Q: The target is the transposon-encoded protein TnpV from Selenomonas: MPTGTEHGYWRSICKKYMQEQRADDWRYLLKIGRTDTFLNVVDQKFYEKEYSVPMEEYGVTEELKAKDPMAWIQCYNQVRAQIKERCSRTWKIFAQAMLIYSKRQESKLS

The starting minibinder is: SQREFANQQLGGLNVKQLKNIIDILEDMISEYEDKKNSSDASEDEAEDAQDVIDFLIFMRDFAKAALAKRKKEDAQQ

Computed backbone of the complex, before any changes:
């Protein structure tokens, strides 16, 4: 049995969504051999979106870390939770756009 | 990654196929720009659309580079 292909947070929730709620689309991706590439694009995009947030603008600063390390950790975790909430709205729209593109390409070229 | 996805989608296509793909991508970019700029779009919805637009622009630029390369190859035959 090959090892699992799940990596990262966004890949995992996208795979679950596709298998449970978009089974025909998932079957299409399996047929064309592009499940890994599809999921990795979603994961990389939203991981990078999470990481690129300018944490200092949210108060997660070196000054706070030096002054009150526990408050820094709490602020860091709160900001990360907010970023994940924002991304949880967007990743599905992004995945759907990728599917739309893939299907238009196939229709036009076949 | 996006580059790997683009290679799978666009590798090996001829000039006519690449032009068709660029048209699809430009149409989709326009569709999502309209969504982003809609008077009904929230700030969140505009951000969602921009994430899609960025990906589509990457794909379009990749396809344009592939087209130029393929045109150059065809001219040498």
């Amino acid at each position: 049995m090959p090892t699992g292909t799940e990596h990262g947070y966004w890949r995992s929730i996208c795979k679950k969504y596709m298998q449970e709620q978009r089974a025909d689309d998932w079957r299409y991706l399996l047929k064309i051999g592009r499940t890994d590439t599809f999921l990795n694009v979603v994961d990389q995009k939203f991981y990078e979106k999470e990481y690129s947030v300018p944490m200092e603008e949210y108060g997660v600063t070196e000054e706070l870390k030096a002054k009150d390390p526990m408050a820094w950790i709490q602020c860091y975790n709160q900001v990360r939770a907010q970023i994940k909430e924002r991304c949880s709205r967007t990743w599905k729209i992004f995945a759907q756009a990728m599917l739309i593109y893939s299907k238009r390409q196939e229709s036009k070229l076949s | 990654s996006q580059r790997e996805f683009a290679n799978q989608q666009l590798g090996g296509l001829n000039v006519k196929q690449l032009k068709n793909i660029i048209d699809i991508l430009e149409d989709m970019i326009s569709e999502y720009e309209d969504k982003k700029n809609s008077s009904d779009a929230s700030e969140d919805e505009a951000e969602d659309a921009q994430d899609v637009i960025d990906f589509l622009i990457f794909m379009r630029d990749f396809a344009k580079a592939a087209l130029a390369k393929r045109k150059k190859e065809d001219a040498q035959q």

A: Every structure and binding outcome here is predicted, and none is measured.

Q: Binder Q9 lies against target Y101 and Q105, with a backbone hydrogen bond to the latter, and binder L25 also touches Y101. Are Q9N and L25K together tolerated without loss of predicted affinity?

A: No, predicted affinity falls sharply, and no reliable complex emerges. Shortening the glutamine or putting a charge into a hydrophobic contact could each be responsible.

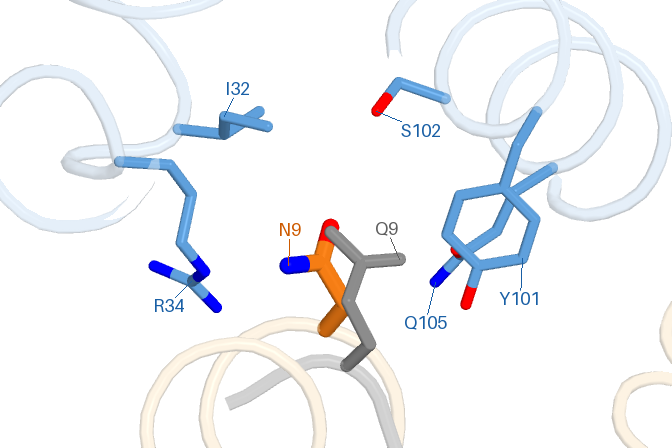
Q9N near target I32, R34, Y101, S102 and Q105, with the old side chain gray, the new one orange and target residues blue. Throughout, dashed lines are the polar contacts of just the one model drawn; only those that persist from model to model count as bonds in the text.

Q: D40, in a binder loop, has no lasting contact with the target. Is complex formation favored or disfavored by D40K?

A: Neither; predicted binding is about the same. The lysine also stays clear of the target, which probably explains why reversing the charge matters little. The substitution is not kept.

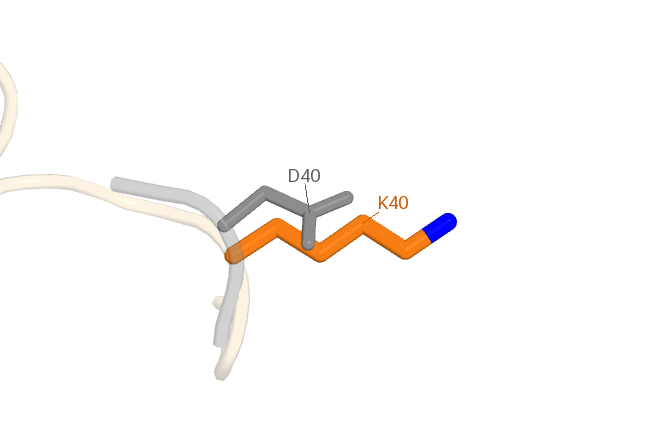
D40K, with no target residue close enough to draw.

Q: E47, on the binder's third helix, forms a salt bridge with target K49. Is the E47T variant expected to bind less well than the best design so far?

A: Yes, it is predicted to bind far less well, with no dependable placement of the binder. Threonine is short and neutral, so the lost charge pairing is a likely cause.

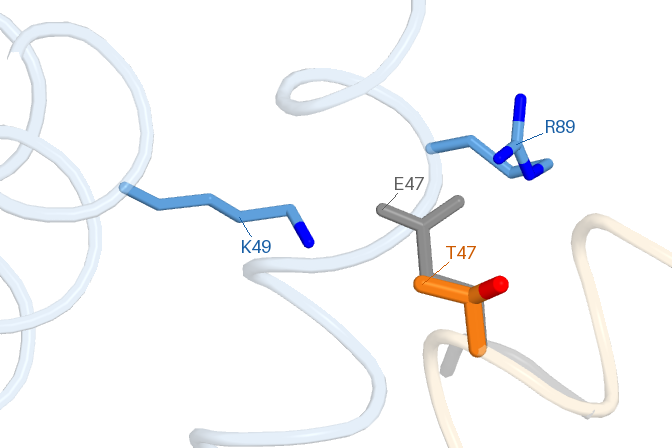
E47T laid onto the earlier design's pose, beside target K49 and R89.

Q: F5, on the binder's first helix, nestles among target T37, V41, M98 and Y101, while Y32 on its second helix rests on target A97. Is the design with F5L and Y32R predicted to be a better binder?

A: No, it is predicted to be much poorer, and its position is uncertain. Two aromatic rings leave largely nonpolar contacts at once, so this design alone cannot apportion the blame.

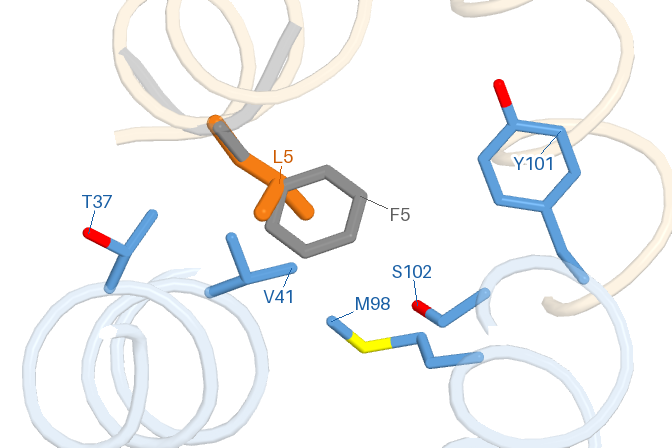
F5L laid onto the earlier design's pose, among target T37, V41, M98, Y101 and S102.

Q: Binder F55, on the third helix, sits against target V41, F94 and M98. Does binding survive F55Y intact?

A: No, modelled binding weakens greatly, leaving no trustworthy interface. Tyrosine adds only a hydroxyl, which suggests that this greasy patch lacks the room or a hydrogen-bonding partner for it.

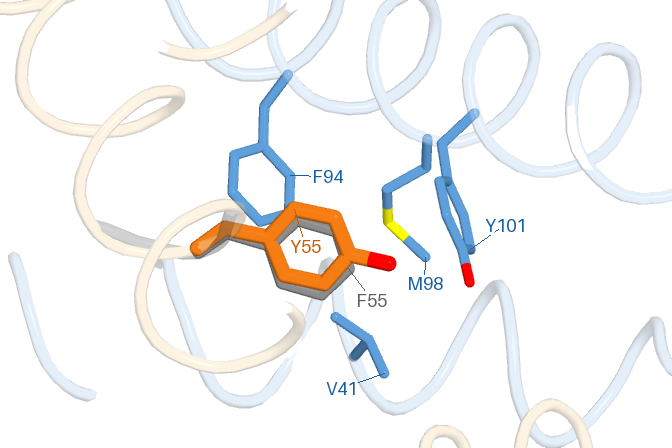
F55Y laid onto the earlier design's pose, near target V41, F94, M98 and Y101.

Q: One turn along, binder M59 touches target Y101. Is M59S expected to make this a weaker binder?

A: Yes, far weaker in the prediction, with no convincing bound arrangement. Serine is probably too short to reach the tyrosine ring.

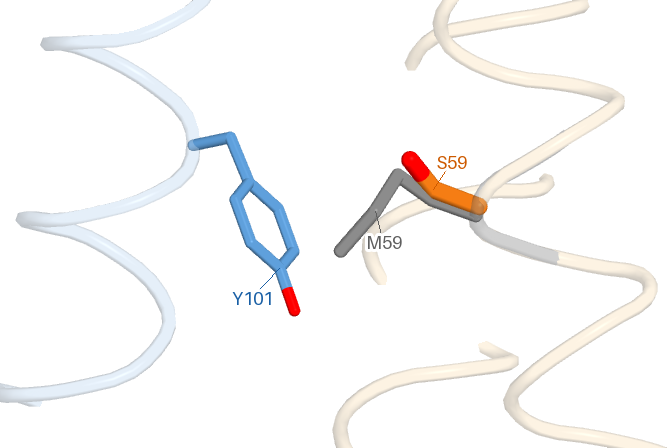
M59S laid onto the earlier design's pose, beside target Y101.

Q: Binder D48 forms a salt bridge with target R89, hydrogen-bonds to T90 and touches T90 and I93. Is D48N tolerated together with F5T, which removes the ring lying among target T37, V41, M98 and Y101?

A: No, much of the predicted affinity is lost, and the new contacts cannot be assigned. Threonine cannot fill a phenylalanine's space, and asparagine lacks the charge for a salt bridge; either may matter.

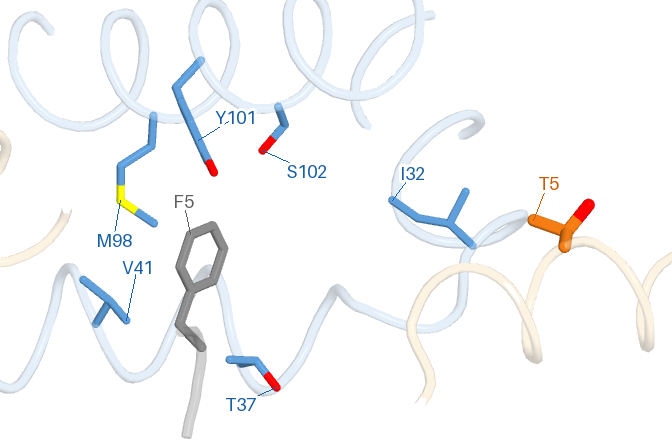
F5T laid onto the earlier design's pose, near target I32, T37, V41, M98, Y101 and S102.

Q: N20, on the binder's second helix, leans on target K108. Does N20W favor or disfavor the complex?

A: The complex is computed to be strongly disfavored, and its geometry is unreliable. The bulky indole may not fit here, though no contacts are available to confirm that.

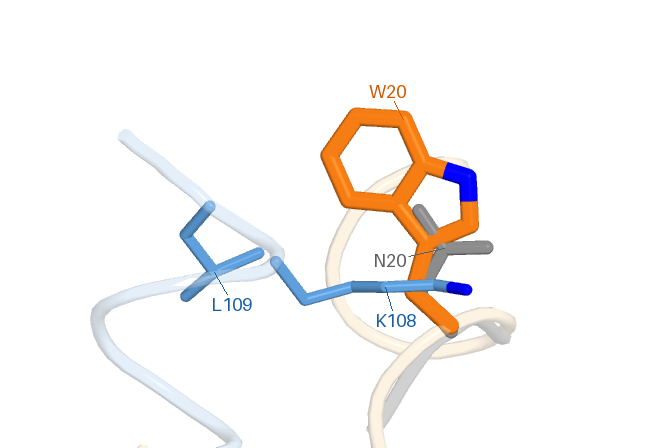
N20W laid onto the earlier design's pose, beside target K108 and L109.

Q: Is the design with Y32R alone, replacing the ring that rests on target A97, expected to bind less well?

A: Yes, it is expected to bind much less well, without a well-defined complex. A charged arginine seems a poor cover for alanine's methyl group. This substitution could account for the earlier loss with F5L, whose own effect remains unknown.

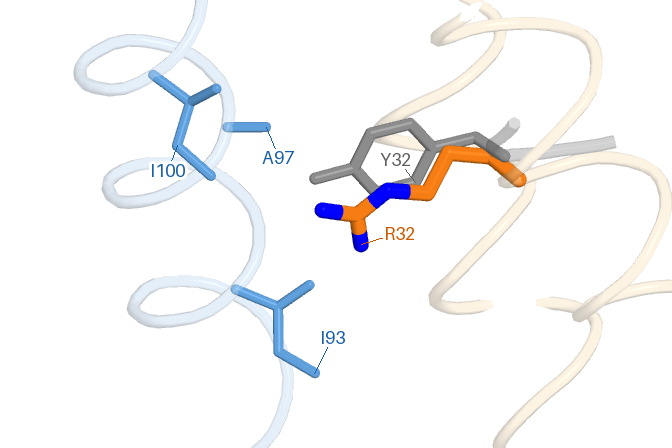
Y32R near target I93, A97 and I100.

Q: Binder E31 pairs with target R104, while binder D48 pairs with target R89 and contacts T90 and I93. Are E31V and D48Q predicted to give a better binder?

A: No, a far poorer one is predicted, and it docks differently. Binder V31 grazes target K45, while binder Q48 hydrogen-bonds to target Y101 and touches Y101, R104 and Q105. Losing both salt bridges may let the binder shift. The starting sequence is still the best design so far.

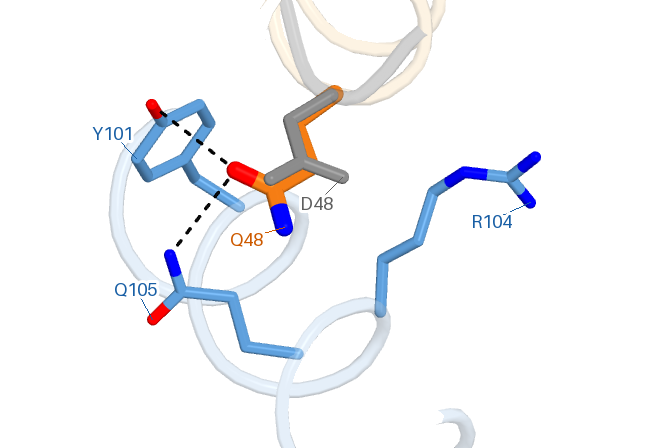
D48Q with the old binder laid onto the new pose, near target Y101, R104 and Q105.

Q: Binder Q2 only brushes target V41 and Q44, whereas I21, on the binder's second helix, lies against target Y101, Q105 and L109. Does binding survive Q2E with I21N?

A: Yes, and predicted binding improves, so both are carried forward. Binder E2 remains peripheral, now also brushing target K45, while binder N21 hydrogen-bonds to target Y101 and Q105. Binder Q9 gains hydrogen bonds to target R34 and S102, though binder F55 loses target V41. An amide plausibly suits the polar groups around position 21, but neither substitution is tested alone.

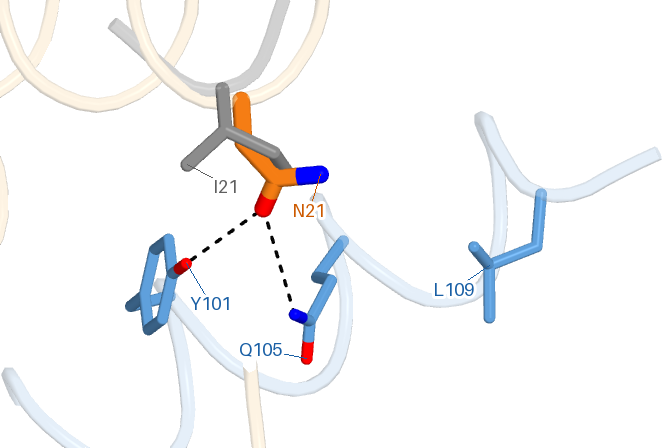
I21N beside target Y101, Q105 and L109.

Q: In this new design, binder M59 still touches target Y101. Does M59E weaken modelled binding?

A: No, predicted binding is stronger, and M59E is kept. Binder E59 still lies against target Y101. Binder F5 gains contact with that ring, binder L13 with target L109, and binder Q9 hydrogen-bonds to target Q105. Given the serine result, length may matter more here than hydrophobicity, although serine was tried before Q2E and I21N.

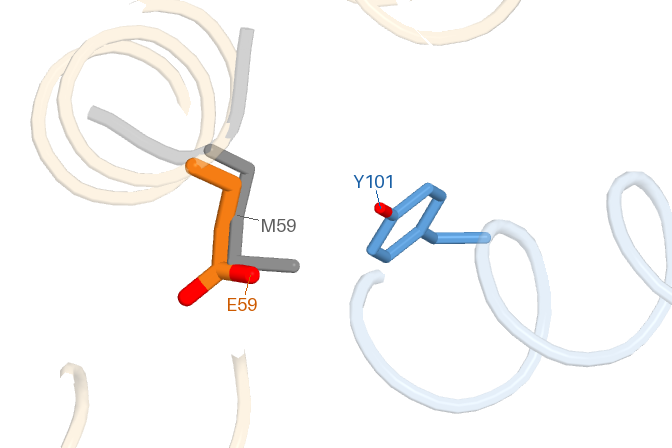
M59E beside target Y101.

Q: Binder L13, in a loop, touches target L109, and V52, on the binder's third helix, meets target I93 and A97. Are L13F and V52A tolerated without loss of predicted affinity?

A: No, computed affinity drops steeply. Binder F13 reaches target Q105 and L109, but binder A52 hardly meets target I93 and A97, and binder Q8 loses its hold on target R34. Alanine may leave a hydrophobic gap, or the larger ring may disturb the neighboring first helix.

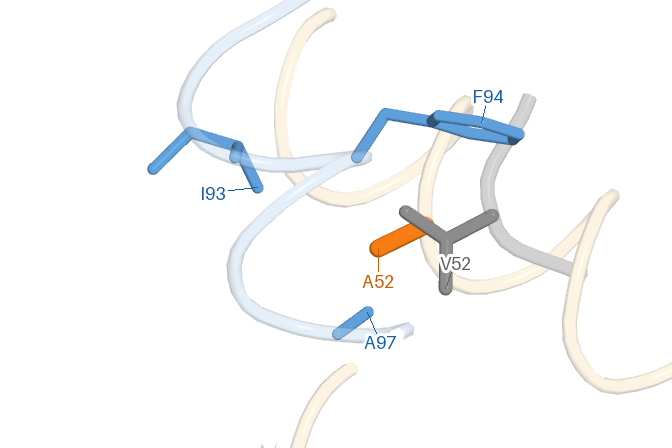
V52A near target I93, F94 and A97.

Q: On the binder's second helix, Q17 touches target L109 and binder E31 pairs with target R104. Is complex formation favored by Q17P with E31T?

A: It is disfavored in the prediction. Binder P17 retains the L109 contact, but binder T31 has no stable partner, and binder D27 takes over the salt bridge to target R104. That replacement may be inadequate, or proline may strain the helix.

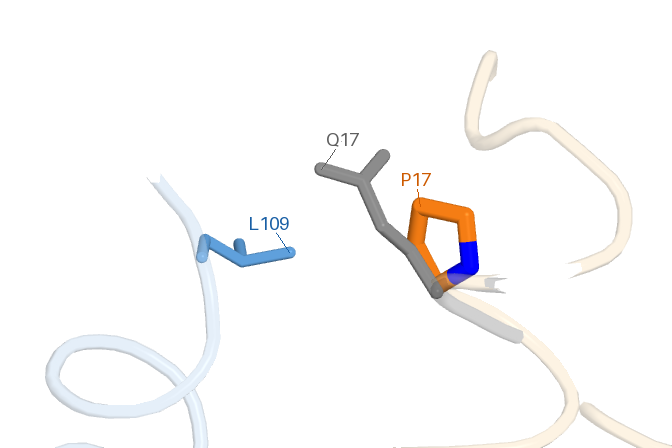
Q17P beside target L109.

Q: In the best design so far, binder D48 hydrogen-bonds to target T90 and touches T90 and I93. Is the D48G variant expected to bind less well?

A: No, it is expected to bind better, and D48G is carried forward. Glycine scarcely touches those residues, but binder E47 now meets target T90, and binder S1 gains a backbone hydrogen bond to target Q44. Binder D51 loses its salt bridge to target K45, and binder E59 eases off target Y101. Removing the side chain may let the helix settle differently, which asparagine and glutamine might not allow, though both came with other substitutions.

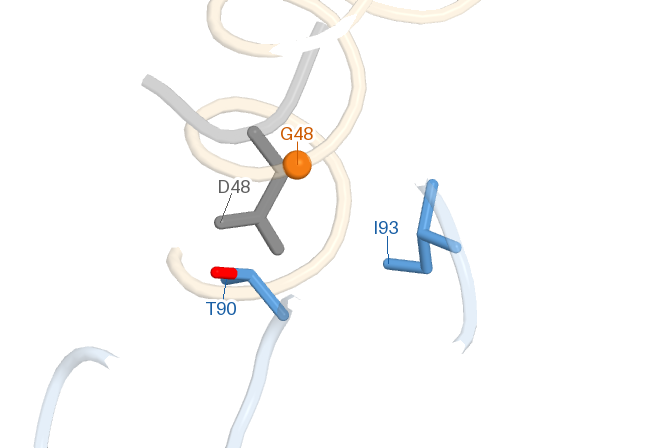
D48G beside target T90 and I93.

Q: Next door, binder A49 just grazes target I93. Is the A49S version predicted to be a better binder?

A: No, the two are predicted to be on par, so alanine stays. Serine makes the same faint contact, and its hydroxyl apparently adds nothing.

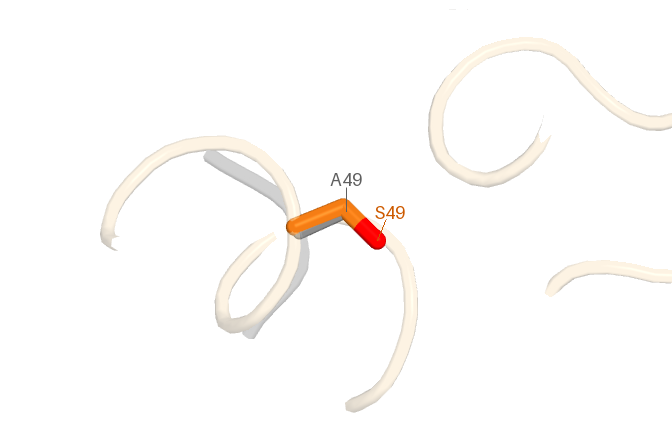
A49S, with no target residue close enough to draw.

Q: Binder E59 now only skims target Y101. Does binding survive E59Q intact?

A: Yes, modelled binding is essentially intact. Glutamine skims the same ring, although binder Q9 loses its contact there. The negative charge seems dispensable in this design, but with no gain, E59 stays.

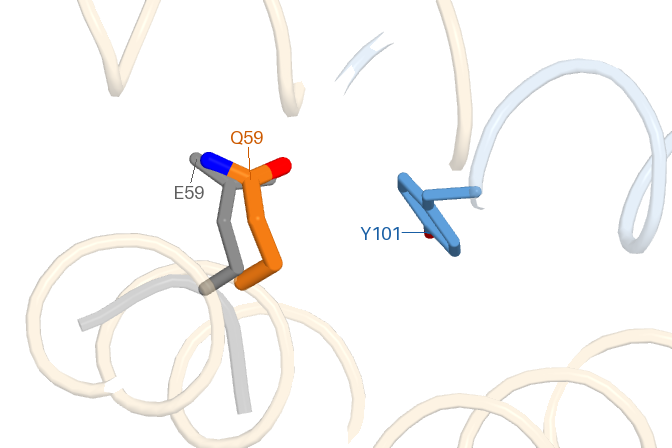
E59Q beside target Y101.

Q: I24, on the binder's second helix, lies against target Y101, R104 and K108. Is I24W expected to make a weaker binder?

A: Not weaker, just about equivalent in the prediction, and it is not kept. Tryptophan covers target I100, Y101 and R104. The binder's first helix gains packing against target T37, F38 and V41 but loses hydrogen bonds to target Q44, S102 and Q105, so the changes may cancel.

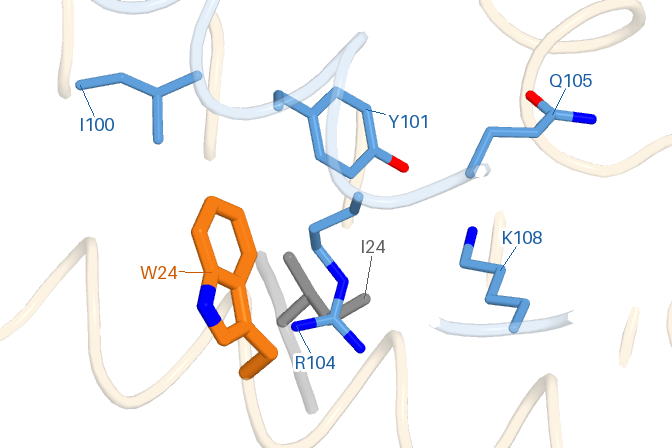
I24W among target I100, Y101, R104, Q105 and K108.

Q: L10, on the binder's first helix, makes only glancing contact with target Y101 and Q105. Is L10M tolerated?

A: Yes, with predicted affinity about unchanged. Methionine is just as marginal, though binder E59 regains contact with target Y101. Exchanging similar nonpolar side chains here probably changes little, and leucine stays.

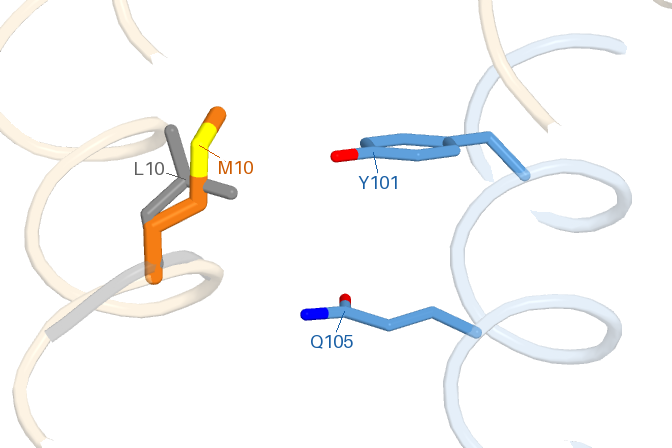
L10M near target Y101 and Q105.

Q: Which design is best overall?

A: The one carrying Q2E, I21N, D48G and M59E, which has a confidently modelled interface and is predicted to bind far better than the start: SEREFANQQLGGLNVKQLKNNIDILEDMISEYEDKKNSSDASEDEAEGAQDVIDFLIFERDFAKAALAKRKKEDAQQ

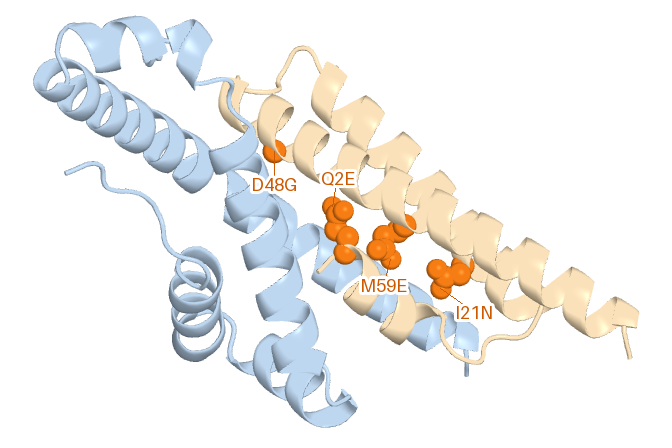
The final complex, with the target pale blue, the binder pale orange and side chains that differ from the start as orange spheres.

Q: What does this target want from a binder?

A: The predictions favor nonpolar cover for the target's helical face around V41, I93, F94, A97, M98 and Y101. On the binder, that means phenylalanine at 55 and tyrosine at 32, and probably phenylalanine at 5 and valine at 52, where the evidence comes from paired substitutions.

Around that core, they favor an acid at binder position 47 for target K49 and R86, and probably one at 31 for target R104. Near target Y101, they favor a long side chain at 59, which need not be charged, and asparagine at 21, at least alongside Q2E. Glycine is preferred to aspartate at 48, while binder positions 10, 24, 40 and 49 accept the substitutions tried without benefit.

The predictions argue against a hydroxyl on the ring at 55, arginine at 32, tryptophan at 20, threonine at 47 and serine at 59.